# Nanobody substitutions against a Lar family protein

The target is a Lar family restriction alleviation protein from Streptomycetaceae, or possibly one domain of it.

Target sequence: MQALKASWGDWMAAFQQRYDRLPRTAPDVRCPNCGARELNLTFCGLPADRVGYASFWCDGCLTGIHLSRCAVPDDVPMDSVHTPVEERTAHTPNYVLVWPTDEDE

Starting nanobody: QVQLVESGGGLVQAGGSLRLSCGASGTTSGIILMGWYRQASGKQRELVASIINFGIIKYADSVKGRFTISRDNAKNTVYLQMNSLKPEDTAVYYCKAITGFGEELTEYWGQGTQVTVSS

Here is the predicted structure of the unmutated complex.
Amino acid sequence: MQALKASWGDWMAAFQQRYDRLPRTAPDVRCPNCGARELNLTFCGLPADRVGYASFWCDGCLTGIHLSRCAVPDDVPMDSVHTPVEERTAHTPNYVLVWPTDEDE
Amino acid sequence: QVQLVESGGGLVQAGGSLRLSCGASGTTSGIILMGWYRQASGKQRELVASIINFGIIKYADSVKGRFTISRDNAKNTVYLQMNSLKPEDTAVYYCKAITGFGEELTEYWGQGTQVTVSS
């Protein structure tokens, strides 16, 4: 039952594959940790400026990463940090955050 | 804690050029975006051009091909070269910076510089 958890580097690779395809519909990128096709990507920030943070996680294992600052491509949906949390469109679950380490292998 | 100072505005004939400068000072290490907005009398403030860290540039459609934004990271300064100016470009031009991360994104504005384009 005990399996190695995906590193931050593995999660960043999956994120980059998904991000490079935006705003196109879902690529067939699997969770680097559990293999499920349950990856989700949401953005929140300043929509007029297309900057914000990203939440990227798997619903299958409730594990993922958080990018505290990123550019958001045009035509990609995002919430505003000025919108009250209860009125936002993204419904991000509590998930376990994977953090960068010196050994991102 | 970021202060923005614009310069380079003024009166110019249609077809002319101006170069705006905006210097950032204070706690500038966290700046992720610098750019220019403008507000004509009686209108809402609108994006003109912005530059995000690592060179992502955005222009309003109305200025594409005429205006060029650039950044000198060593001086924390952003420039707006405005060519082929039109009377509809008349506005107060504001420098903007965005700092921070996550839910703590902070917007800073300069006091503005007037650009007037006469026909």

The site is mostly loops. It includes the target's nonpolar Leu46 and Val51, acidic Asp49 and Asp74, and the stretch around Ser68 and Arg69, with Tyr53 and His66 on strands. Numbering is sequential along each chain and follows no antibody scheme.

All structures and outcomes here are computed predictions, untested by experiment. Each step modifies the incumbent, the best design so far.

## CDR3 and the target loops

Step 1 makes Gly30→Lys + Ile98→Leu + Gly102→Tyr in the binder. Gly30 in CDR1 grazes target Arg69. In CDR3, Ile98 rests on target Leu46, Asp49 and Val51, and Gly102 hydrogen-bonds backbone to backbone with target Ser68. Calculations indicate that the combination strongly disfavors complex formation. No reliable binding pose emerges, and this step cannot single out a cause.

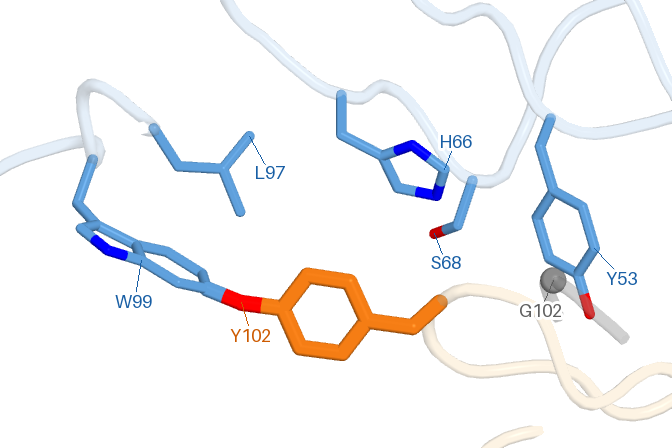
Gly102→Tyr is shown with the old residue gray, the new one orange, and target residues including Tyr53, His66 and Ser68 blue. The close-ups each come from a single predicted structure, whose polar contacts are dashed; the description keeps to bonds found in a majority of the models.

Step 2 takes Ile98→Leu alone, at the same contact with target Leu46, Asp49 and Val51. For this binder, the substitution is predicted to hinder binding severely. The nanobody again cannot be placed with confidence. Both residues are hydrophobic and equal in size, so the position of the side-chain branch probably matters.

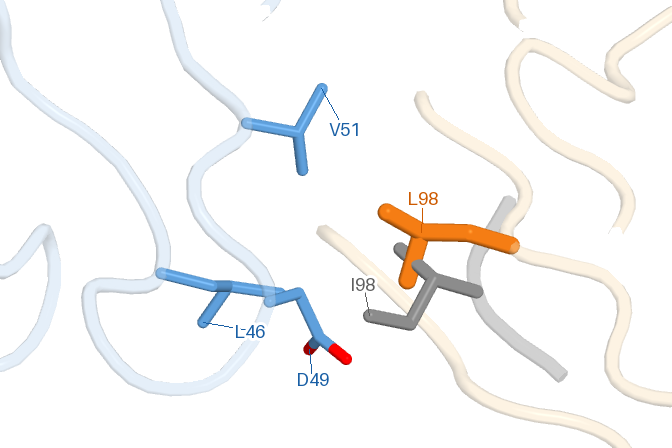
Ile98→Leu is shown with target Leu46, Asp49 and Val51.

Step 3, Phe101→Arg, replaces a CDR3 ring lying against target Ser68 and Arg69. Introducing it lowers the predicted affinity. The pose becomes uncertain, though repulsion between the new positive charge and target Arg69 is a plausible cause.

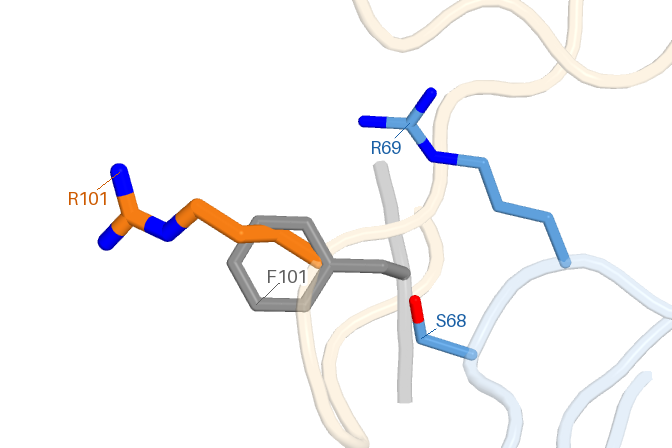
Phe101→Arg appears beside target Ser68 and Arg69.

Step 4, Phe101→Asn, exchanges that same ring for a small amide. With it, the binder likely ranks above the incumbent, and the substitution is carried forward. Asn101 only brushes target Ser68 and Arg69, while binder Leu105 shifts its packing from target Gly45 to Val51. Asparagine may suit the turn of this glycine-flanked loop, but the contacts alone do not explain the gain.

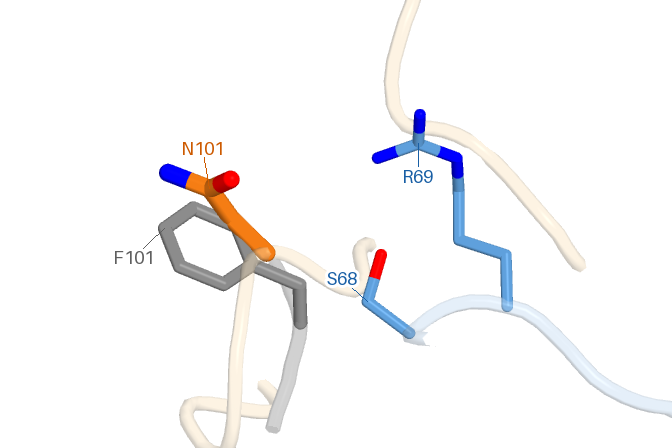
Phe101→Asn appears beside target Ser68 and Arg69.

Step 5, Lys96→Gln, alters the base of CDR3, where lysine forms a salt bridge with target Asp49. The calculations show complex formation to be heavily disfavored, and they yield no dependable pose. Glutamine can hydrogen-bond but carries no charge, which suggests that the ion pair anchors the interface.

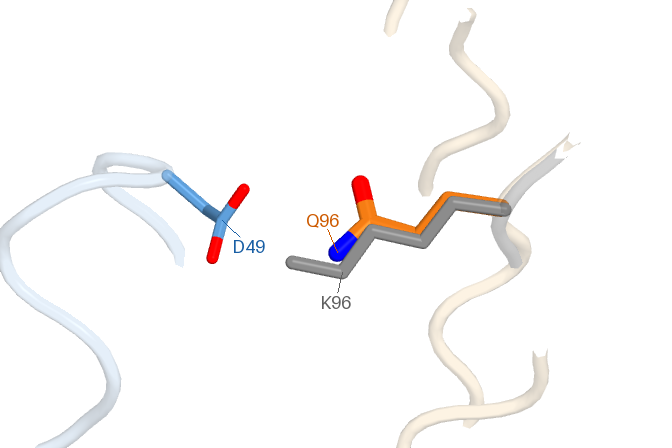
Lys96→Gln is overlaid on the earlier design's pose beside target Asp49.

Step 6, Leu105→Ile, reshapes a CDR3 side chain touching target Leu46, Val51, Gly52 and Tyr53. For this binder, the change helps modelled binding, and the variant becomes the incumbent. Ile105 still meets target Leu46, Gly52 and Tyr53, and trades Val51 for Val81. Branching closer to the backbone apparently fits this largely nonpolar surface better.

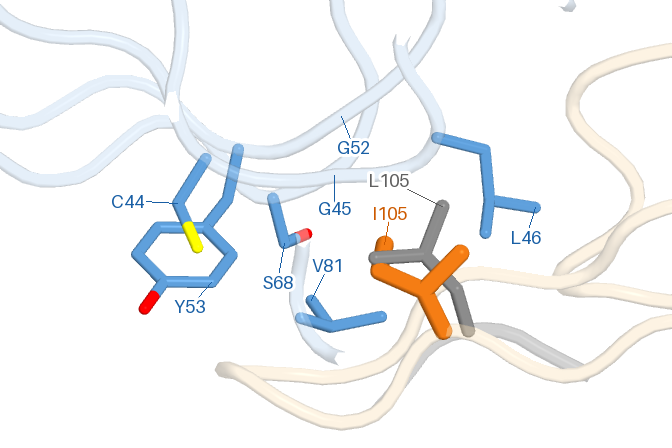
Leu105→Ile is drawn among target residues including Leu46, Gly52, Tyr53 and Val81.

## Around target Asp74 and Val51

Step 7, Lys58→Arg, changes the CDR2 residue salt-bridged to target Asp74. Introducing it leaves predicted affinity about the same, so the incumbent stays. Arg58 makes only glancing contact with target Ala48, Asp49, Arg50 and Asp74. The original bridge may contribute little, or a nearby positive charge may suffice.

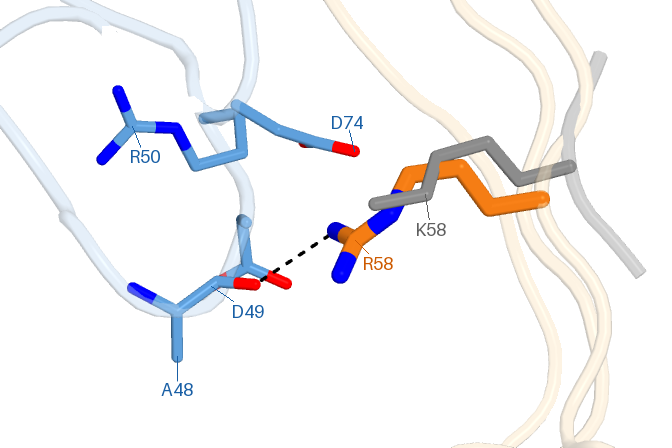
Lys58→Arg is shown with target Ala48, Asp49, Arg50 and Asp74.

Step 8, Ile98→Val, shortens the side chain seated on target Leu46, Asp49 and Val51. With it, the binder likely ranks alongside the incumbent, which is retained. Val98 packs against target Leu46 alone. Valine shares isoleucine's branch at the beta carbon, whereas leucine does not, so shape seems to matter more than reach.

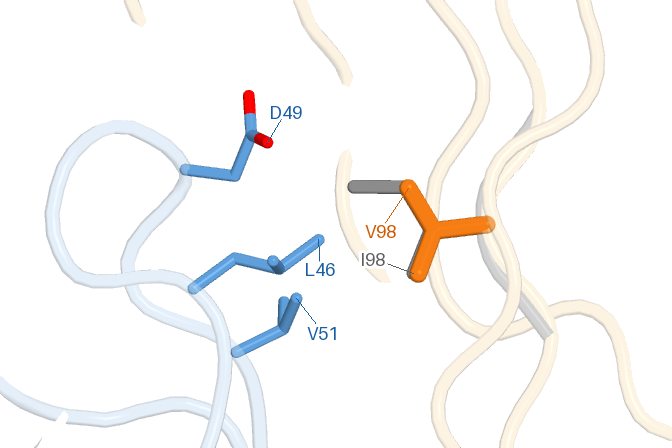
Ile98→Val is drawn against target Leu46, Asp49 and Val51.

Step 9, Leu33→Ser, replaces a CDR1 leucine that leans on target Val51. Calculations indicate a roughly neutral effect on complex formation, and the substitution is not adopted. The small, polar serine scarcely reaches Val51, implying that this piece of packing adds little.

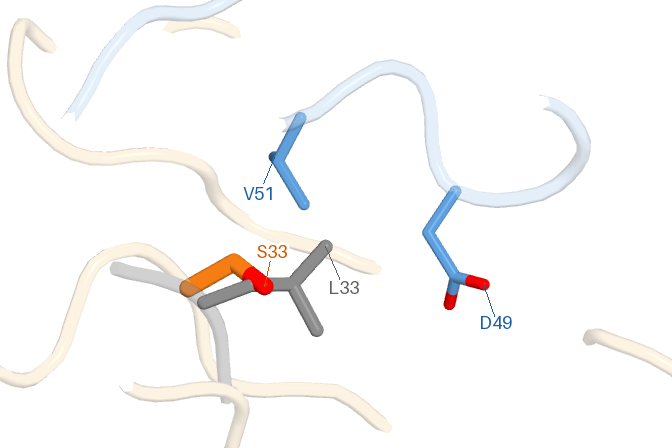
Leu33→Ser appears near target Asp49 and Val51.

Step 10, Ile32→Gln, changes the neighboring CDR1 residue, which lies against target Val51 and Arg69. For this binder, the substitution is expected to hinder binding greatly. No convincing pose is found. A polar amide is probably a poor partner for Val51 and the hydrocarbon part of Arg69.

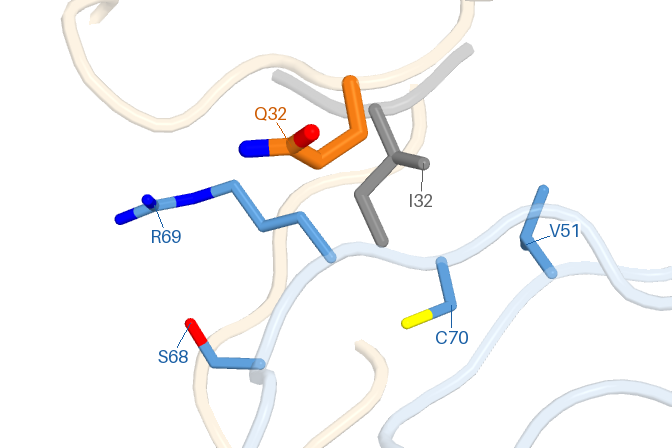
Ile32→Gln is overlaid on the earlier design's pose with target Val51, Ser68, Arg69 and Cys70.

## CDR2 and the neighboring loops

Step 11 combines Ile52→Thr + Asn53→Ile + Lys58→Arg in CDR2. Binder Ile52 contacts target Val51 and Ala71, binder Asn53 has no consistent target partner, and binder Lys58 pairs with target Asp74. Introducing the set raises predicted affinity, and all three substitutions enter the incumbent.

Thr52 and Ile53 only graze target Val51 and Arg69, respectively. Arg58 keeps the salt bridge and lies against target Arg50 despite their like charges. Binder Phe54 gains packing with target Arg69 and Cys70, and binder Ser29 gains a backbone hydrogen bond to that arginine. The benefit may come from the loops settling differently, but no single substitution can be credited.

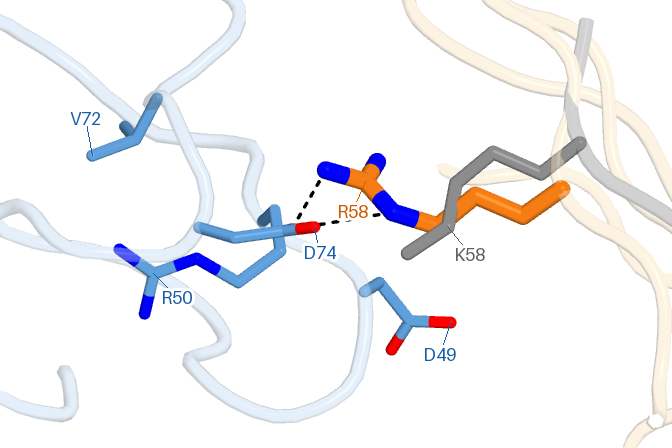
Lys58→Arg is shown with target Asp49, Arg50, Val72 and Asp74.

Step 12 makes Ser29→Gln + Ile56→Thr + Ile98→Val. Ser29 in CDR1 bonds to target Arg69, Ile56 in CDR2 skims target Ala71, and Ile98 covers target Leu46, Asp49 and Val51. With these, the binder likely ranks level with the incumbent, which stands. Gln29 has no stable contact, Thr56 still skims Ala71, and Val98 keeps only Leu46. Other contacts may compensate: binder Gly100 and Gly102 gain backbone hydrogen bonds to target Arg69 and Ser68, respectively, and binder Glu103 meets target His66.

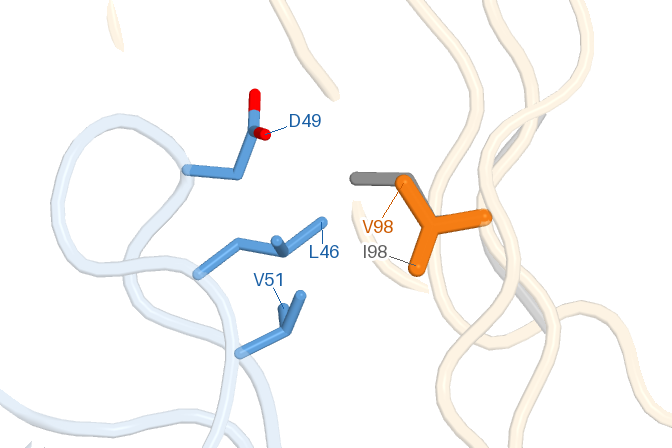
Ile98→Val appears with target Leu46, Asp49 and Val51.

Step 13 isolates Ile56→Thr, at the light contact with target Ala71. The calculations find it about neutral for complex formation, leaving the incumbent in place. Threonine touches Ala71 just as lightly, although binder Ser29 loses its bond to target Arg69. Both contacts appear peripheral.

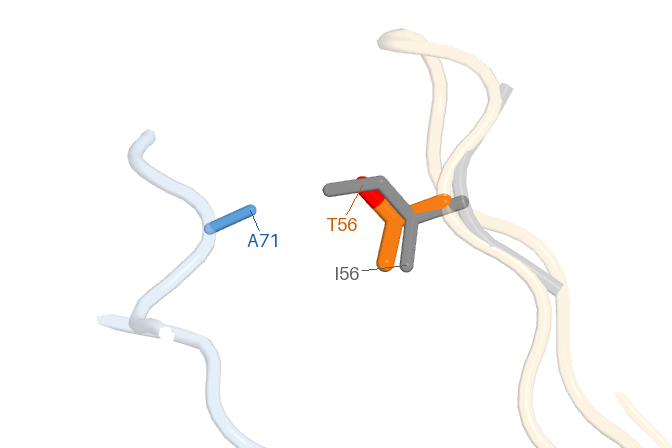
Ile56→Thr is drawn beside target Ala71.

## CDR1 and CDR3 across the site

Step 14 makes Ser29→Glu + Ile98→Leu + Gly102→Tyr. Ser29 and Gly102 form backbone hydrogen bonds with target Arg69 and His66, respectively, while Ile98 sits on target Leu46, Asp49 and Val51. For this binder, the set sharply hinders predicted binding, and no trustworthy pose remains. Leu98 could account for the loss, as in step 2, so the effects of the other substitutions are unresolved.

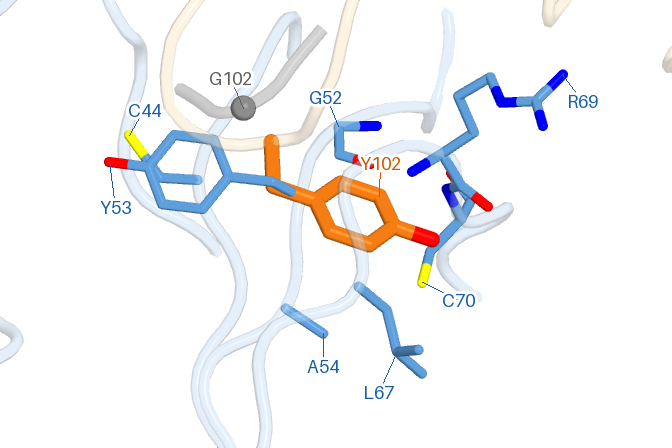
Gly102→Tyr is overlaid on the earlier design's pose near target residues including Tyr53, Leu67 and Arg69.

Step 15 combines Ile31→Val + Gly100→Ala + Glu107→Asn. Ile31 in CDR1 brushes target Arg69. In CDR3, Gly100 brushes target Ser68 and Arg69, and Glu107 rests on target Leu46 near the likewise negative Asp49. Introducing the three lowers computed affinity steeply, with no well-defined pose. Alanine may restrict a backbone shape that needs glycine, or Glu107's packing may matter, but neither explanation is isolated.

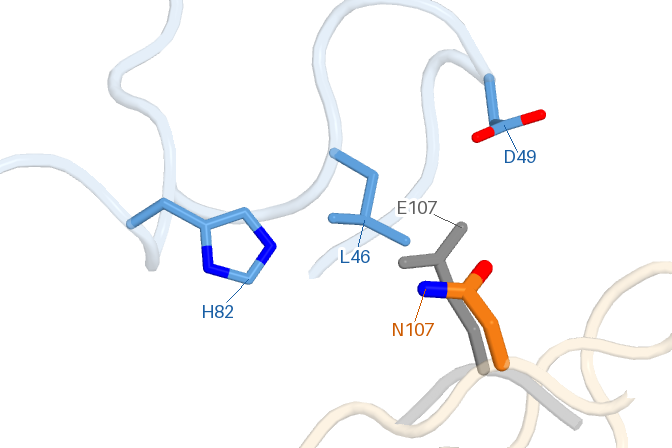
Glu107→Asn is shown with target Leu46, Asp49 and His82.

Step 16 applies Ile98→Val to the present incumbent, whose isoleucine still contacts target Leu46, Asp49 and Val51. With it, the binder likely ranks alongside the incumbent, and isoleucine stays. Val98 retains Leu46 and Val51. Binder Ser29 loses its hydrogen bond, while binder Gly100, Gly102 and Glu107 gain ones to target Arg69, Ser68 and His82, respectively. This again suggests that either beta-branched hydrophobic residue fits.

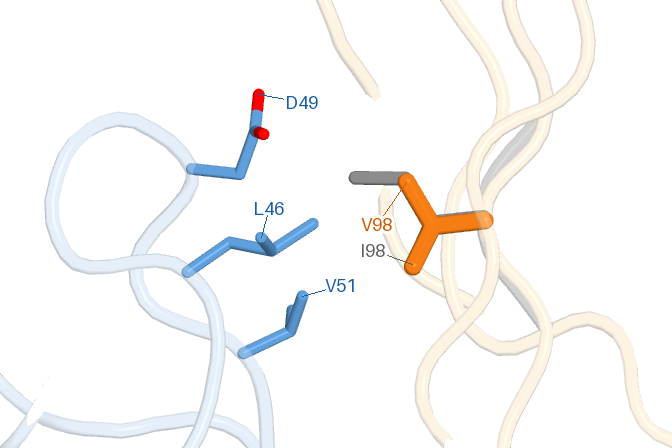
Ile98→Val is drawn beside target Leu46, Asp49 and Val51.

## The whole interface

The best design overall comes from step 11 and carries Ile52→Thr + Asn53→Ile + Lys58→Arg + Phe101→Asn + Leu105→Ile. It is predicted to bind far better than the starting nanobody, with a confidently modelled interface.

Final sequence: QVQLVESGGGLVQAGGSLRLSCGASGTTSGIILMGWYRQASGKQRELVASITIFGIIRYADSVKGRFTISRDNAKNTVYLQMNSLKPEDTAVYYCKAITGNGEEITEYWGQGTQVTVSS

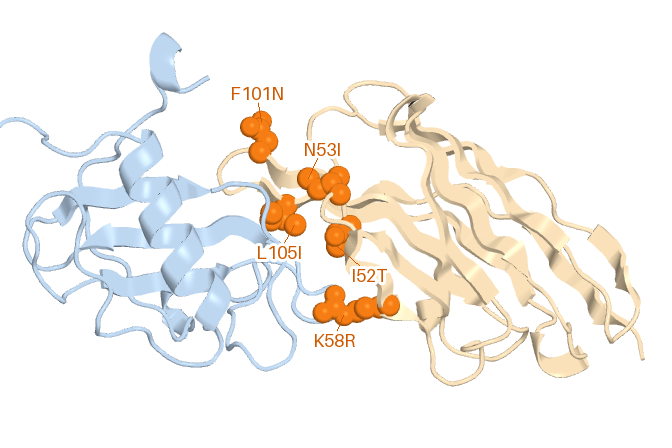
The final complex shows the target in pale blue and the binder in pale orange, with side chains that differ from the start as orange spheres.

The predictions favor a binder that covers the surface around target Leu46, Val51 and Tyr53 with beta-branched hydrophobic side chains: isoleucine at 32 and 105, and isoleucine or valine at 98. They favor positively charged Lys96 opposite target Asp49, which also hydrogen-bonds to the binder's framework Tyr37. Small, neutral asparagine is preferred at binder position 101, and Thr52, Ile53 and Arg58 are favored as a set, with binder Phe54 lying along target Arg69 to Ala71. Binder positions 33 and 56 tolerate smaller polar residues.

The predictions argue against leucine at 98, glutamine at 32 or 96, and arginine at 101. Replacing binder Gly100 or Gly102 warrants caution, although the evidence there comes only from combined substitutions.